# Mutating a minibinder against a YlxR domain-containing protein

The target was a YlxR domain-containing protein from an unclassified Helicobacter.

Target sequence: MIKIRMCICCRKRHQQKSLLRLQVINGKLCEWTRNGRSFYVCNSCIVNKNYAHIICKIHKINSDDSLIKFLKETIFRWQKNNYQK

Starting binder: MIVDRFAVKLSDGSWITAEVDSEAINLTETREEFGPPVYALDVITEENVDELESIIPEEIDKEEMNLPEEDLKKVIELGKKAKEAFKAYRKANQ

All structures and binding effects described here were predicted by computation, not measured.

## Round 1: valine in place of Pro37

The binder's loop residue Pro37 rested against target Met6 and Arg11. With valine introduced, binding was predicted to weaken greatly, so the starting design remained the reference, the best design so far and the basis for the next round. The variant could not be placed reliably on the target. Proline's rigid ring may have held the loop in shape.

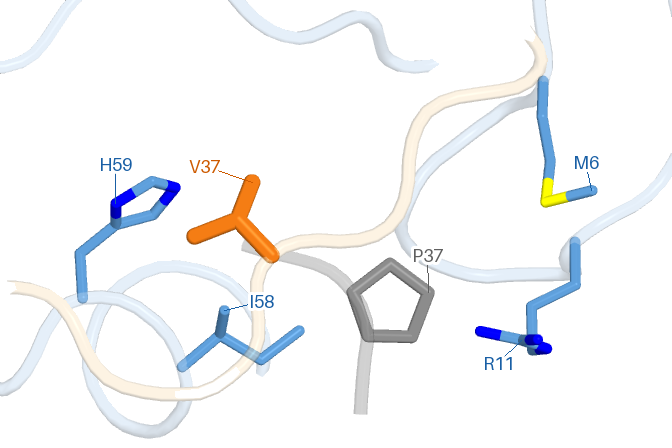
Valine (orange) in place of binder Pro37 (gray), with target Met6, Arg11, Ile58 and His59 (blue). Each close-up shows one of several predicted models, with close polar atoms joined by dashes; the text goes by what most predictions agree on, which may be fewer bonds.

## Round 2: aspartate in place of Glu29, arginine in place of Tyr39, glutamate in place of Lys62

On the binder's strands, Glu29 formed a salt bridge with target Arg37, and Tyr39 lay against target Arg37, Ser38, Phe39 and His59. Helical Lys62 had no steady partner. Predicted affinity fell steeply. Asp29 kept the bridge and Glu62 paired with target Lys3, but Arg39 lost target His59 and put positive charge beside target Arg37, a likely source of repulsion.

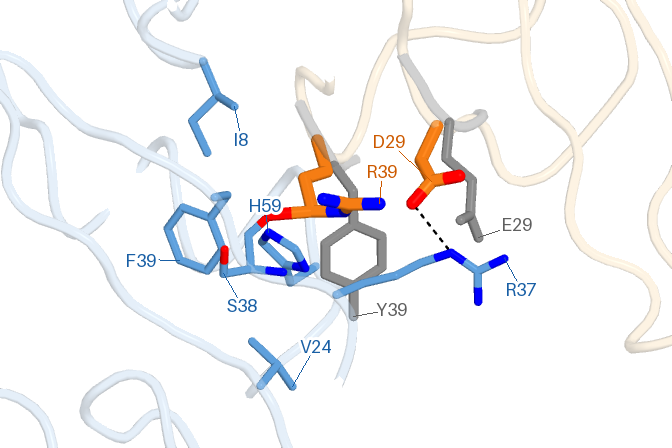
Arginine and aspartate in place of binder Tyr39 and Glu29, with target Arg37, Ser38, Phe39 and His59.

## Round 3: aspartate in place of Glu19, tyrosine in place of Glu29

The binder's strand residues Glu19 and Glu29 paired with target Arg11 and Arg37, respectively. The mutations made modelled binding much weaker. The shorter Asp19 lost its partner, while Tyr29 touched and hydrogen-bonded to target Arg37. Losing the charge pairing probably hurt.

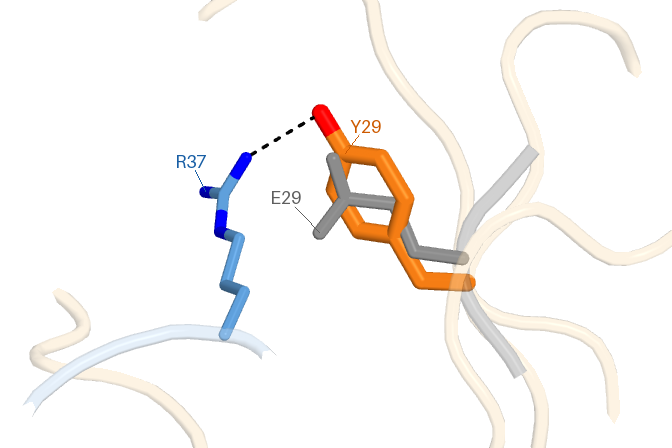
Tyrosine in place of binder Glu29, with target Arg37.

## Round 4: arginine in place of Glu19 and Glu59, leucine in place of Ala40

Binder Glu19 paired with target Arg11, and helical Glu59 with target Lys3 and Arg5. Strand residue Ala40 touched target Tyr40 and shared a backbone hydrogen bond with target Ser38. Calculations indicated that the mutations strongly disfavored complex formation. No dependable arrangement emerged, plausibly because the new arginines faced positive charges.

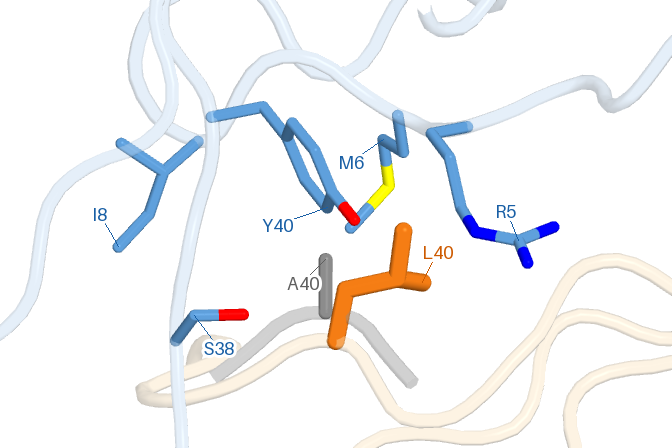
Leucine in place of binder Ala40, with target Arg5, Met6, Ser38 and Tyr40.

## Round 5: glutamine in place of Ala40

Binder Ala40, backbone-bonded to target Ser38, offered target Tyr40 only a methyl group. Carrying glutamine, the binder was expected to attach more firmly, and it became the reference. Gln40 kept those contacts and also reached target Arg5 and Met6, suggesting that its longer side chain filled unused space.

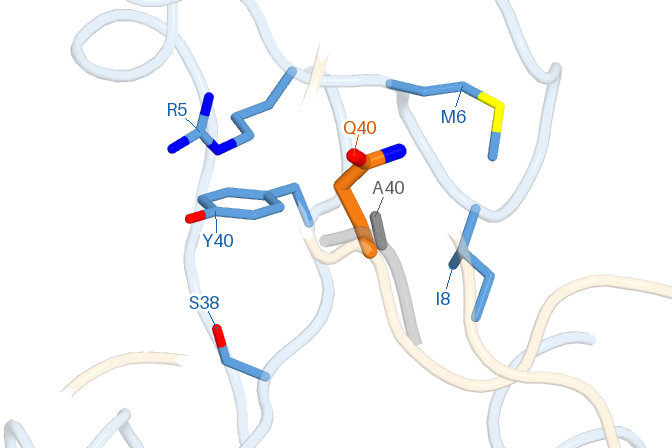
Glutamine in place of binder Ala40, with target Arg5, Met6, Ser38 and Tyr40.

## Round 6: glutamate in place of Arg31 and Pro37

The binder's loop residue Arg31 hydrogen-bonded to the backbone of target Ile58 and lay against the like-charged target Lys60. Binder Pro37 touched target Met6 and Arg11. The variant badly underperformed the reference in the predictions. Yet Glu31 and Glu37 formed salt bridges with target Lys60 and Arg11, respectively. As in round 1, losing proline may have been costly.

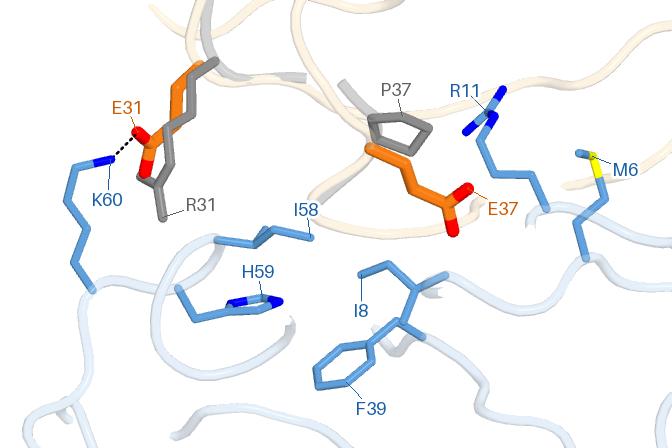
Glutamate in place of binder Pro37 and Arg31, with target Met6, Arg11, Ile58 and Lys60.

## Round 7: lysine in place of Arg31, threonine in place of Gln40, aspartate in place of Asn48

Binder Arg31 contacted target Ile58 and Lys60, Gln40 lay against target Arg5, Met6 and Tyr40, and loop residue Asn48 touched target Met1. With these mutations, binding was predicted to weaken. Lys31 only grazed its neighbors, and Asp48 had no steady contact. Thr40 gained target Ile8 but lost Arg5 and Tyr40. Any of these losses could have contributed.

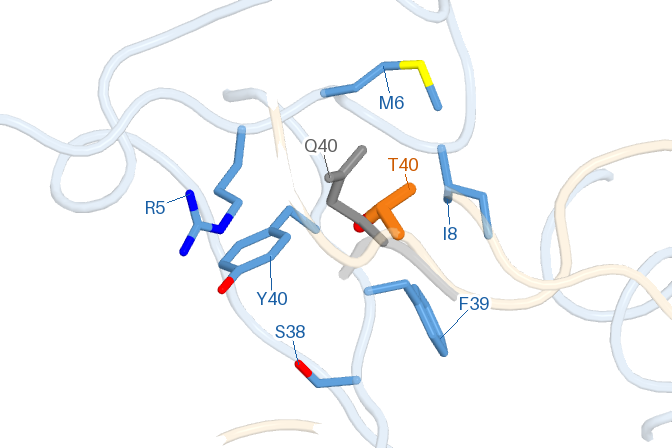
Threonine in place of binder Gln40, with target Arg5, Met6, Ile8 and Tyr40.

## Round 8: lysine in place of Arg31, valine in place of Asp42

Binder Arg31 sat against target Ile58 and Lys60, while strand residue Asp42 formed a salt bridge with target Arg5. Predicted affinity went up, and both mutations entered the reference. The new side chains made little contact, but binder Leu41 gained a backbone hydrogen bond to target Arg5, and binder Glu63 paired with target Lys3. Valine's preference for strands may have helped, as may less crowding of positive charge at target Lys60.

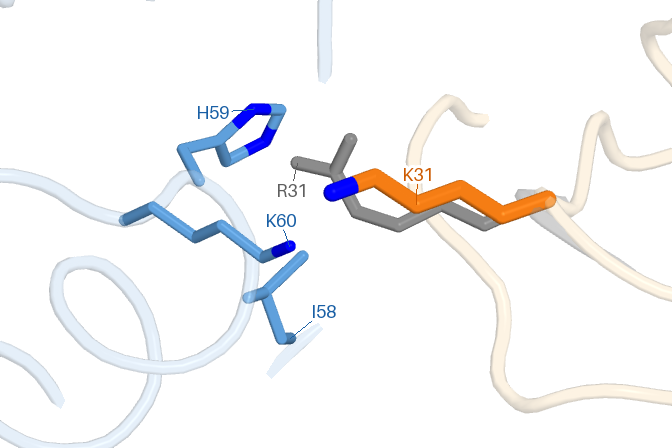
Lysine in place of binder Arg31, with target Ile58, His59 and Lys60.

## Round 9: isoleucine in place of Val42 and Val43, glutamine in place of Glu64

On the binder's strand, Val42 grazed target Arg5 and Val43 touched target Ile4, Arg5 and Arg13. Helical Glu64 paired with target Arg21 and shared a backbone bond with target Arg37. Calculations indicated that the mutations favored complex formation, and this variant became the reference.

Ile42 settled against target Arg5, Ile43 added target Met6, and Gln64 kept the backbone bond while touching target Gly36. Binder Glu63 left target Lys3 for Arg21, Trp32 and Asn35. Binder Leu41 lost its bond to the target, and Gln40 lost target Met6. Fuller hydrophobic packing and the new helix contacts probably outweighed those losses.

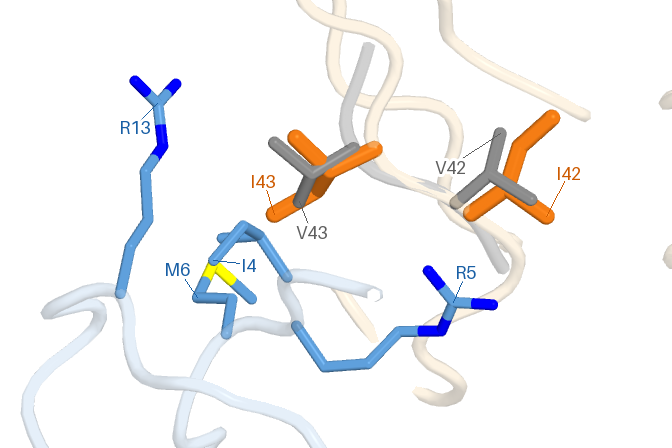
Isoleucine in place of binder Val42 and Val43, with target Ile4, Arg5, Met6 and Arg13.

## Round 10: aspartate in place of Asn26, arginine in place of Gln64

The binder's strand residue Asn26 brushed target Met6 and Arg13, while Gln64 engaged target Gly36 and Arg37. The mutations made computed binding much weaker. Asp26 stayed peripheral, Arg64 touched target Arg37 without the backbone bond, and binder Glu63 lost target Trp32 and Asn35. Arginine may have unsettled the helix beside this basic loop.

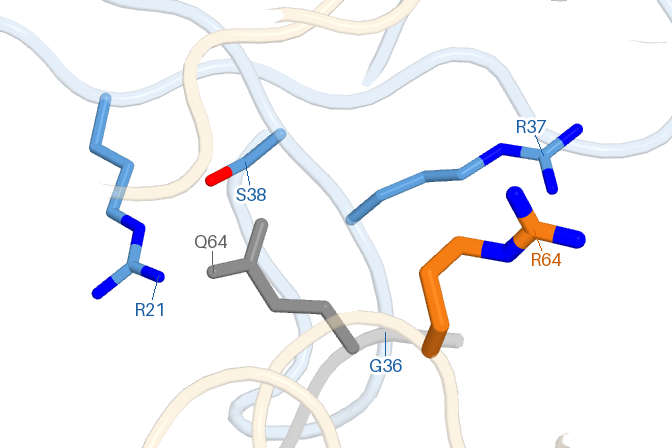
Arginine in place of binder Gln64, with target Arg21, Gly36, Arg37 and Ser38.

## Round 11: leucine in place of Val38, phenylalanine in place of Tyr39, serine in place of Ile42

Along the binder's strand, Val38 touched target Ile58 and bonded through its backbone to target His59. Tyr39 lay against target Arg37, Ser38, Phe39 and His59, and Ile42 against target Arg5. The variant was expected to attach about as firmly as the reference, which was kept. Phenylalanine preserved the ring's contacts, but Leu38 lost target Ile58 and Ser42 scarcely reached target Arg5. New hydrogen bonding from binder Gln64 to target Ser38 may have compensated.

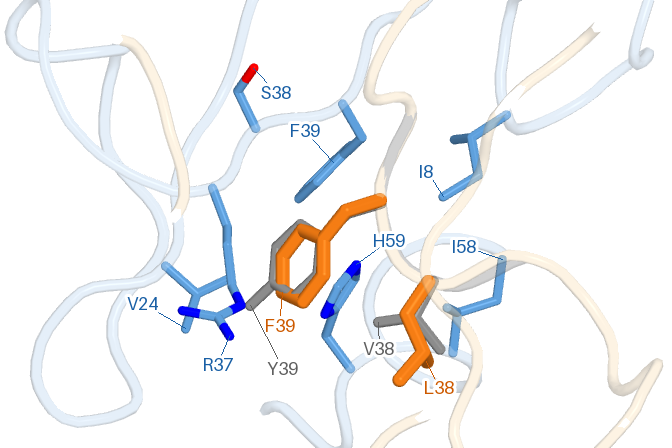
Phenylalanine and leucine in place of binder Tyr39 and Val38, with target Arg37, Phe39, Ile58 and His59.

## Round 12: isoleucine in place of Val38, asparagine in place of Gln40, glutamate in place of Gln64

Binder Val38, Gln40 and Gln64 made backbone hydrogen bonds to target His59, Ser38 and Arg37, respectively. The variant fell far short of the reference in the predictions. Ile38 kept valine's contacts and Glu64 paired with target Arg21. Asn40, however, lost target Tyr40 and the Ser38 bond, bonding instead to target Met6, so disturbed strand pairing was a possible cause.

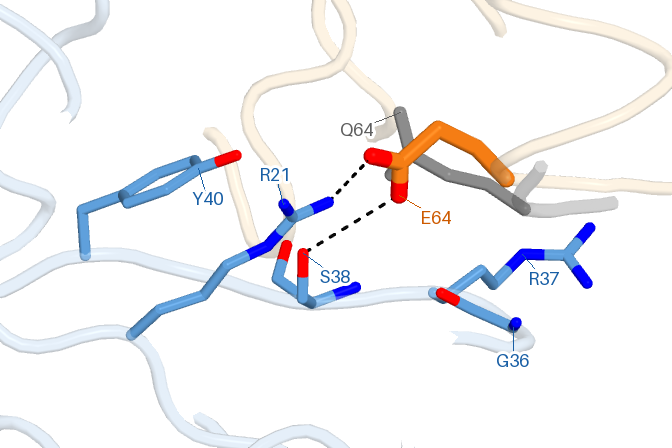
Glutamate in place of binder Gln64, with target Arg21, Gly36, Arg37 and Ser38.

## Round 13: phenylalanine in place of Ile43, glutamine in place of Glu63, asparagine in place of Gln64

Binder Ile43 touched target Ile4, Arg5, Met6 and Arg13, while Glu63 and Gln64 together engaged target Arg21, Trp32 and Asn35 through Arg37. With these mutations, binding was predicted to weaken sharply. Phe43 lost target Arg5 and Met6, Gln63 kept only a backbone bond to target Gly36, and Asn64 shifted to target Asn35. Poorer fit and the lost charge could both have mattered.

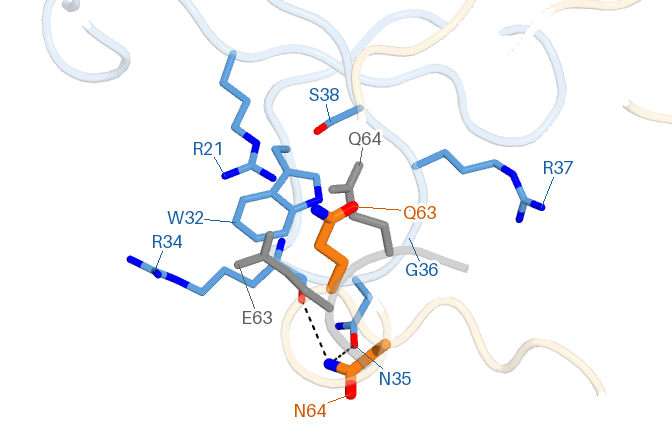
Glutamine and asparagine in place of binder Glu63 and Gln64, with target Arg21, Trp32, Asn35 and Gly36.

## Round 14: tyrosine in place of Asp21, alanine in place of Leu41

On the binder's strands, Asp21 paired with target Arg13 and Leu41 skimmed target Arg5. Predicted affinity dropped steeply. Ala41 reached target Met6, but Tyr21 made only glancing contact and binder Gln64 lost its bond to target Arg37. The missing salt bridge was a plausible cause.

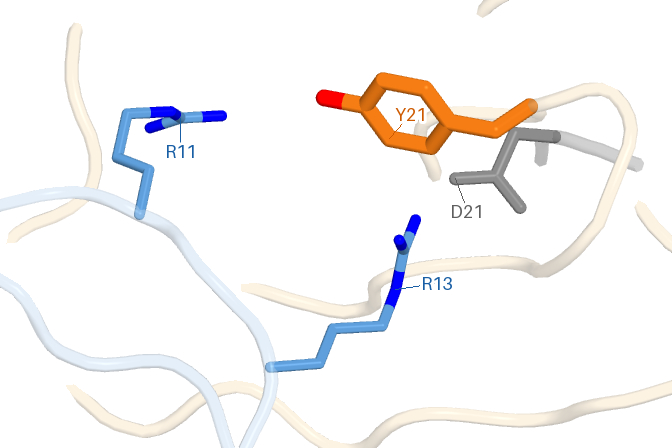
Tyrosine in place of binder Asp21, with target Arg11 and Arg13.

## Round 15: glycine in place of Val38

Binder Val38 leaned on target Ile58 and hydrogen-bonded to target His59. Glycine made modelled binding much weaker. The bond survived, the Ile58 contact vanished, and contacts shifted elsewhere. Since leucine had also lost that contact in round 11 without a net penalty, glycine's flexibility may have mattered more, by loosening the strand.

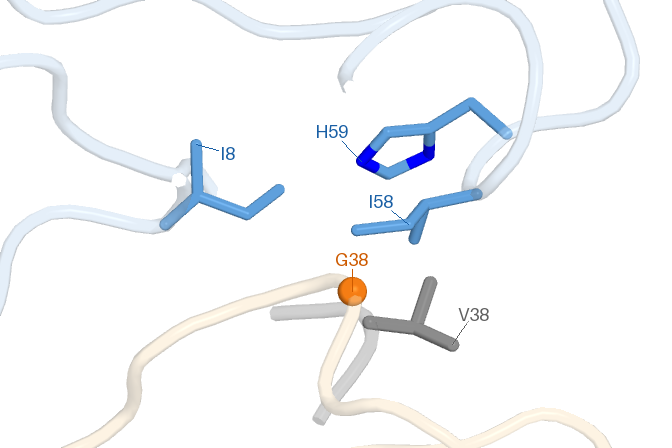
Glycine in place of binder Val38, with target Ile8, Ile58 and His59.

## Round 16: phenylalanine in place of Val38 and Ile43, aspartate in place of Glu59

Binder Val38 touched target Ile58, Ile43 covered target Ile4, Arg5, Met6 and Arg13, and Glu59 paired with target Lys3 and Arg5. Calculations indicated that the mutations strongly disfavored complex formation. Asp59 kept the salt bridges, but Phe38 moved onto target His59, Phe43 lost target Arg5 and Met6, and binder Gln64 lost target Gly36 and Arg37. The rings were perhaps too bulky.

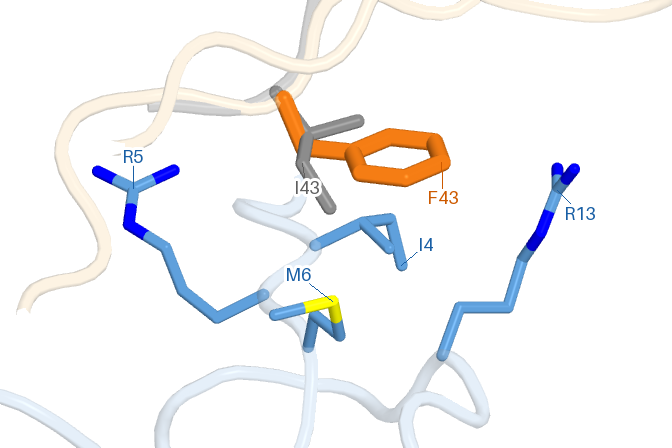
Phenylalanine in place of binder Ile43, with target Ile4, Arg5, Met6 and Arg13.

## Round 17: valine in place of Pro37, leucine in place of Tyr39

Binder Pro37 touched target Met6 and Arg11, and Tyr39 spanned target Arg37, Ser38, Phe39 and His59. Carrying both mutations, the binder was expected to attach far less firmly. Its position on the target was uncertain. Valine alone had done similar damage in round 1, so leucine's share was unknown.

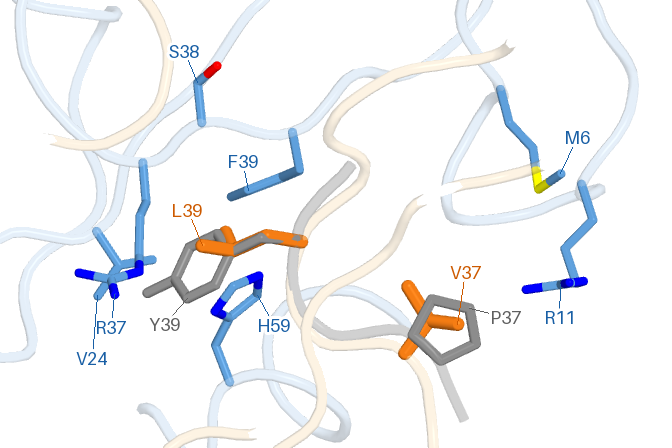
Valine and leucine in place of binder Pro37 and Tyr39, with target Met6, Arg11, Phe39 and His59.

## Round 18: phenylalanine in place of Asn26, threonine in place of Val38

Binder Asn26 lightly brushed target Met6 and Arg13, while Val38 engaged target Ile58 and His59. The variant greatly underperformed the reference in the predictions. No reliable complex emerged, so contacts could not explain the result.

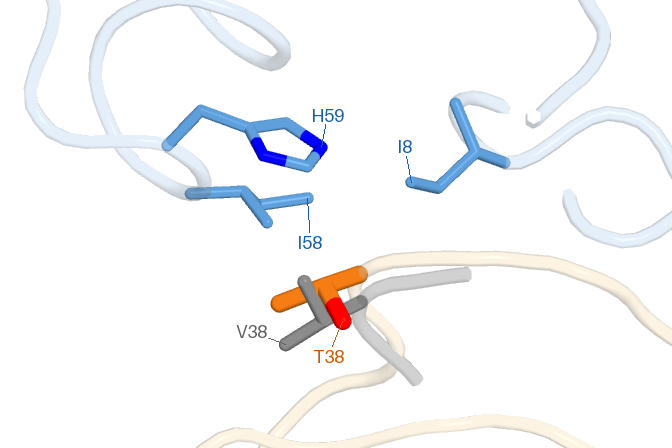
Threonine in place of binder Val38, with target Ile8, Ile58 and His59.

## Round 19: lysine in place of Glu47

The binder's loop residue Glu47 rested on target Met1. With lysine introduced, binding was predicted to stay about the same, and the reference was kept. Lys47 hardly reached target Met1, suggesting that this contact contributed little.

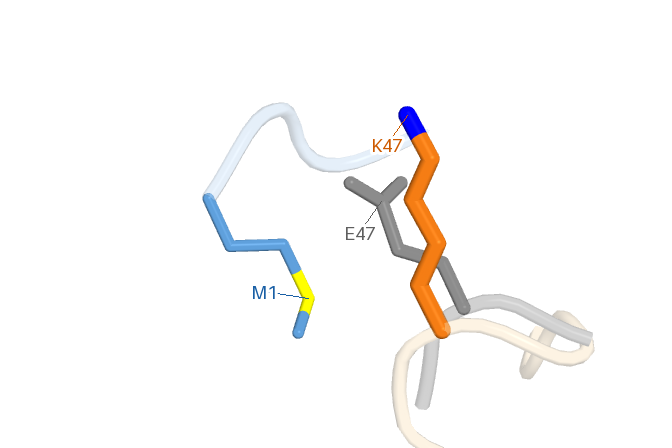
Lysine in place of binder Glu47, with target Met1.

## The final design and what the target wants

The best design came from round 9 and was predicted to bind far better than the start. It carried lysine in place of Arg31, glutamine in place of Ala40 and Glu64, and isoleucine in place of Asp42 and Val43.

Final binder: MIVDRFAVKLSDGSWITAEVDSEAINLTETKEEFGPPVYQLIIITEENVDELESIIPEEIDKEQMNLPEEDLKKVIELGKKAKEAFKAYRKANQ

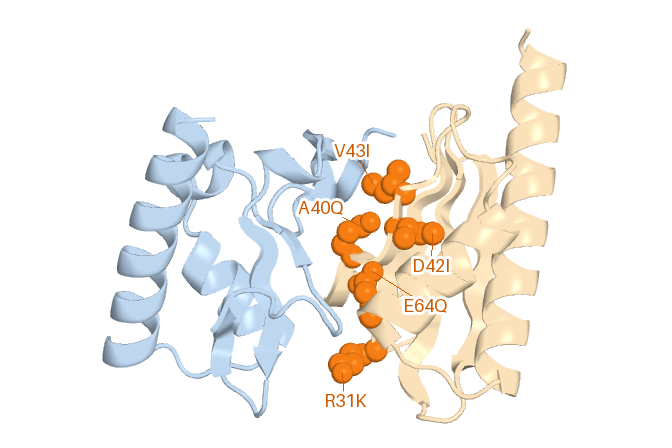
The final complex, with the target pale blue, the binder pale orange and side chains that differ from the start as orange spheres.

The predictions favored a well-packed binder strand, backbone-bonded to the target and preceded by Pro37. Along it, they favored a modest aliphatic side chain at 38, an aromatic ring at 39, glutamine at 40 and isoleucine at 42 and 43, although serine at 42 was tolerated in one combination. Only Gln40 was shown to improve the prediction on its own.

Around that strand, the predictions favored acids facing the target's basic residues: binder Asp12 and Glu29 at target Arg37, Asp21 at target Arg13, Glu59 at target Lys3 and Arg5, and Glu63 at target Arg21, with neutral Gln64 beside it. Extra salt bridges did not guarantee a gain.

They disfavored replacing binder Pro37 or putting glycine at 38. On the less direct evidence of combined mutations, they also disfavored phenylalanine at 43, shorter polar residues at 40, and new arginines facing the target's positive charges.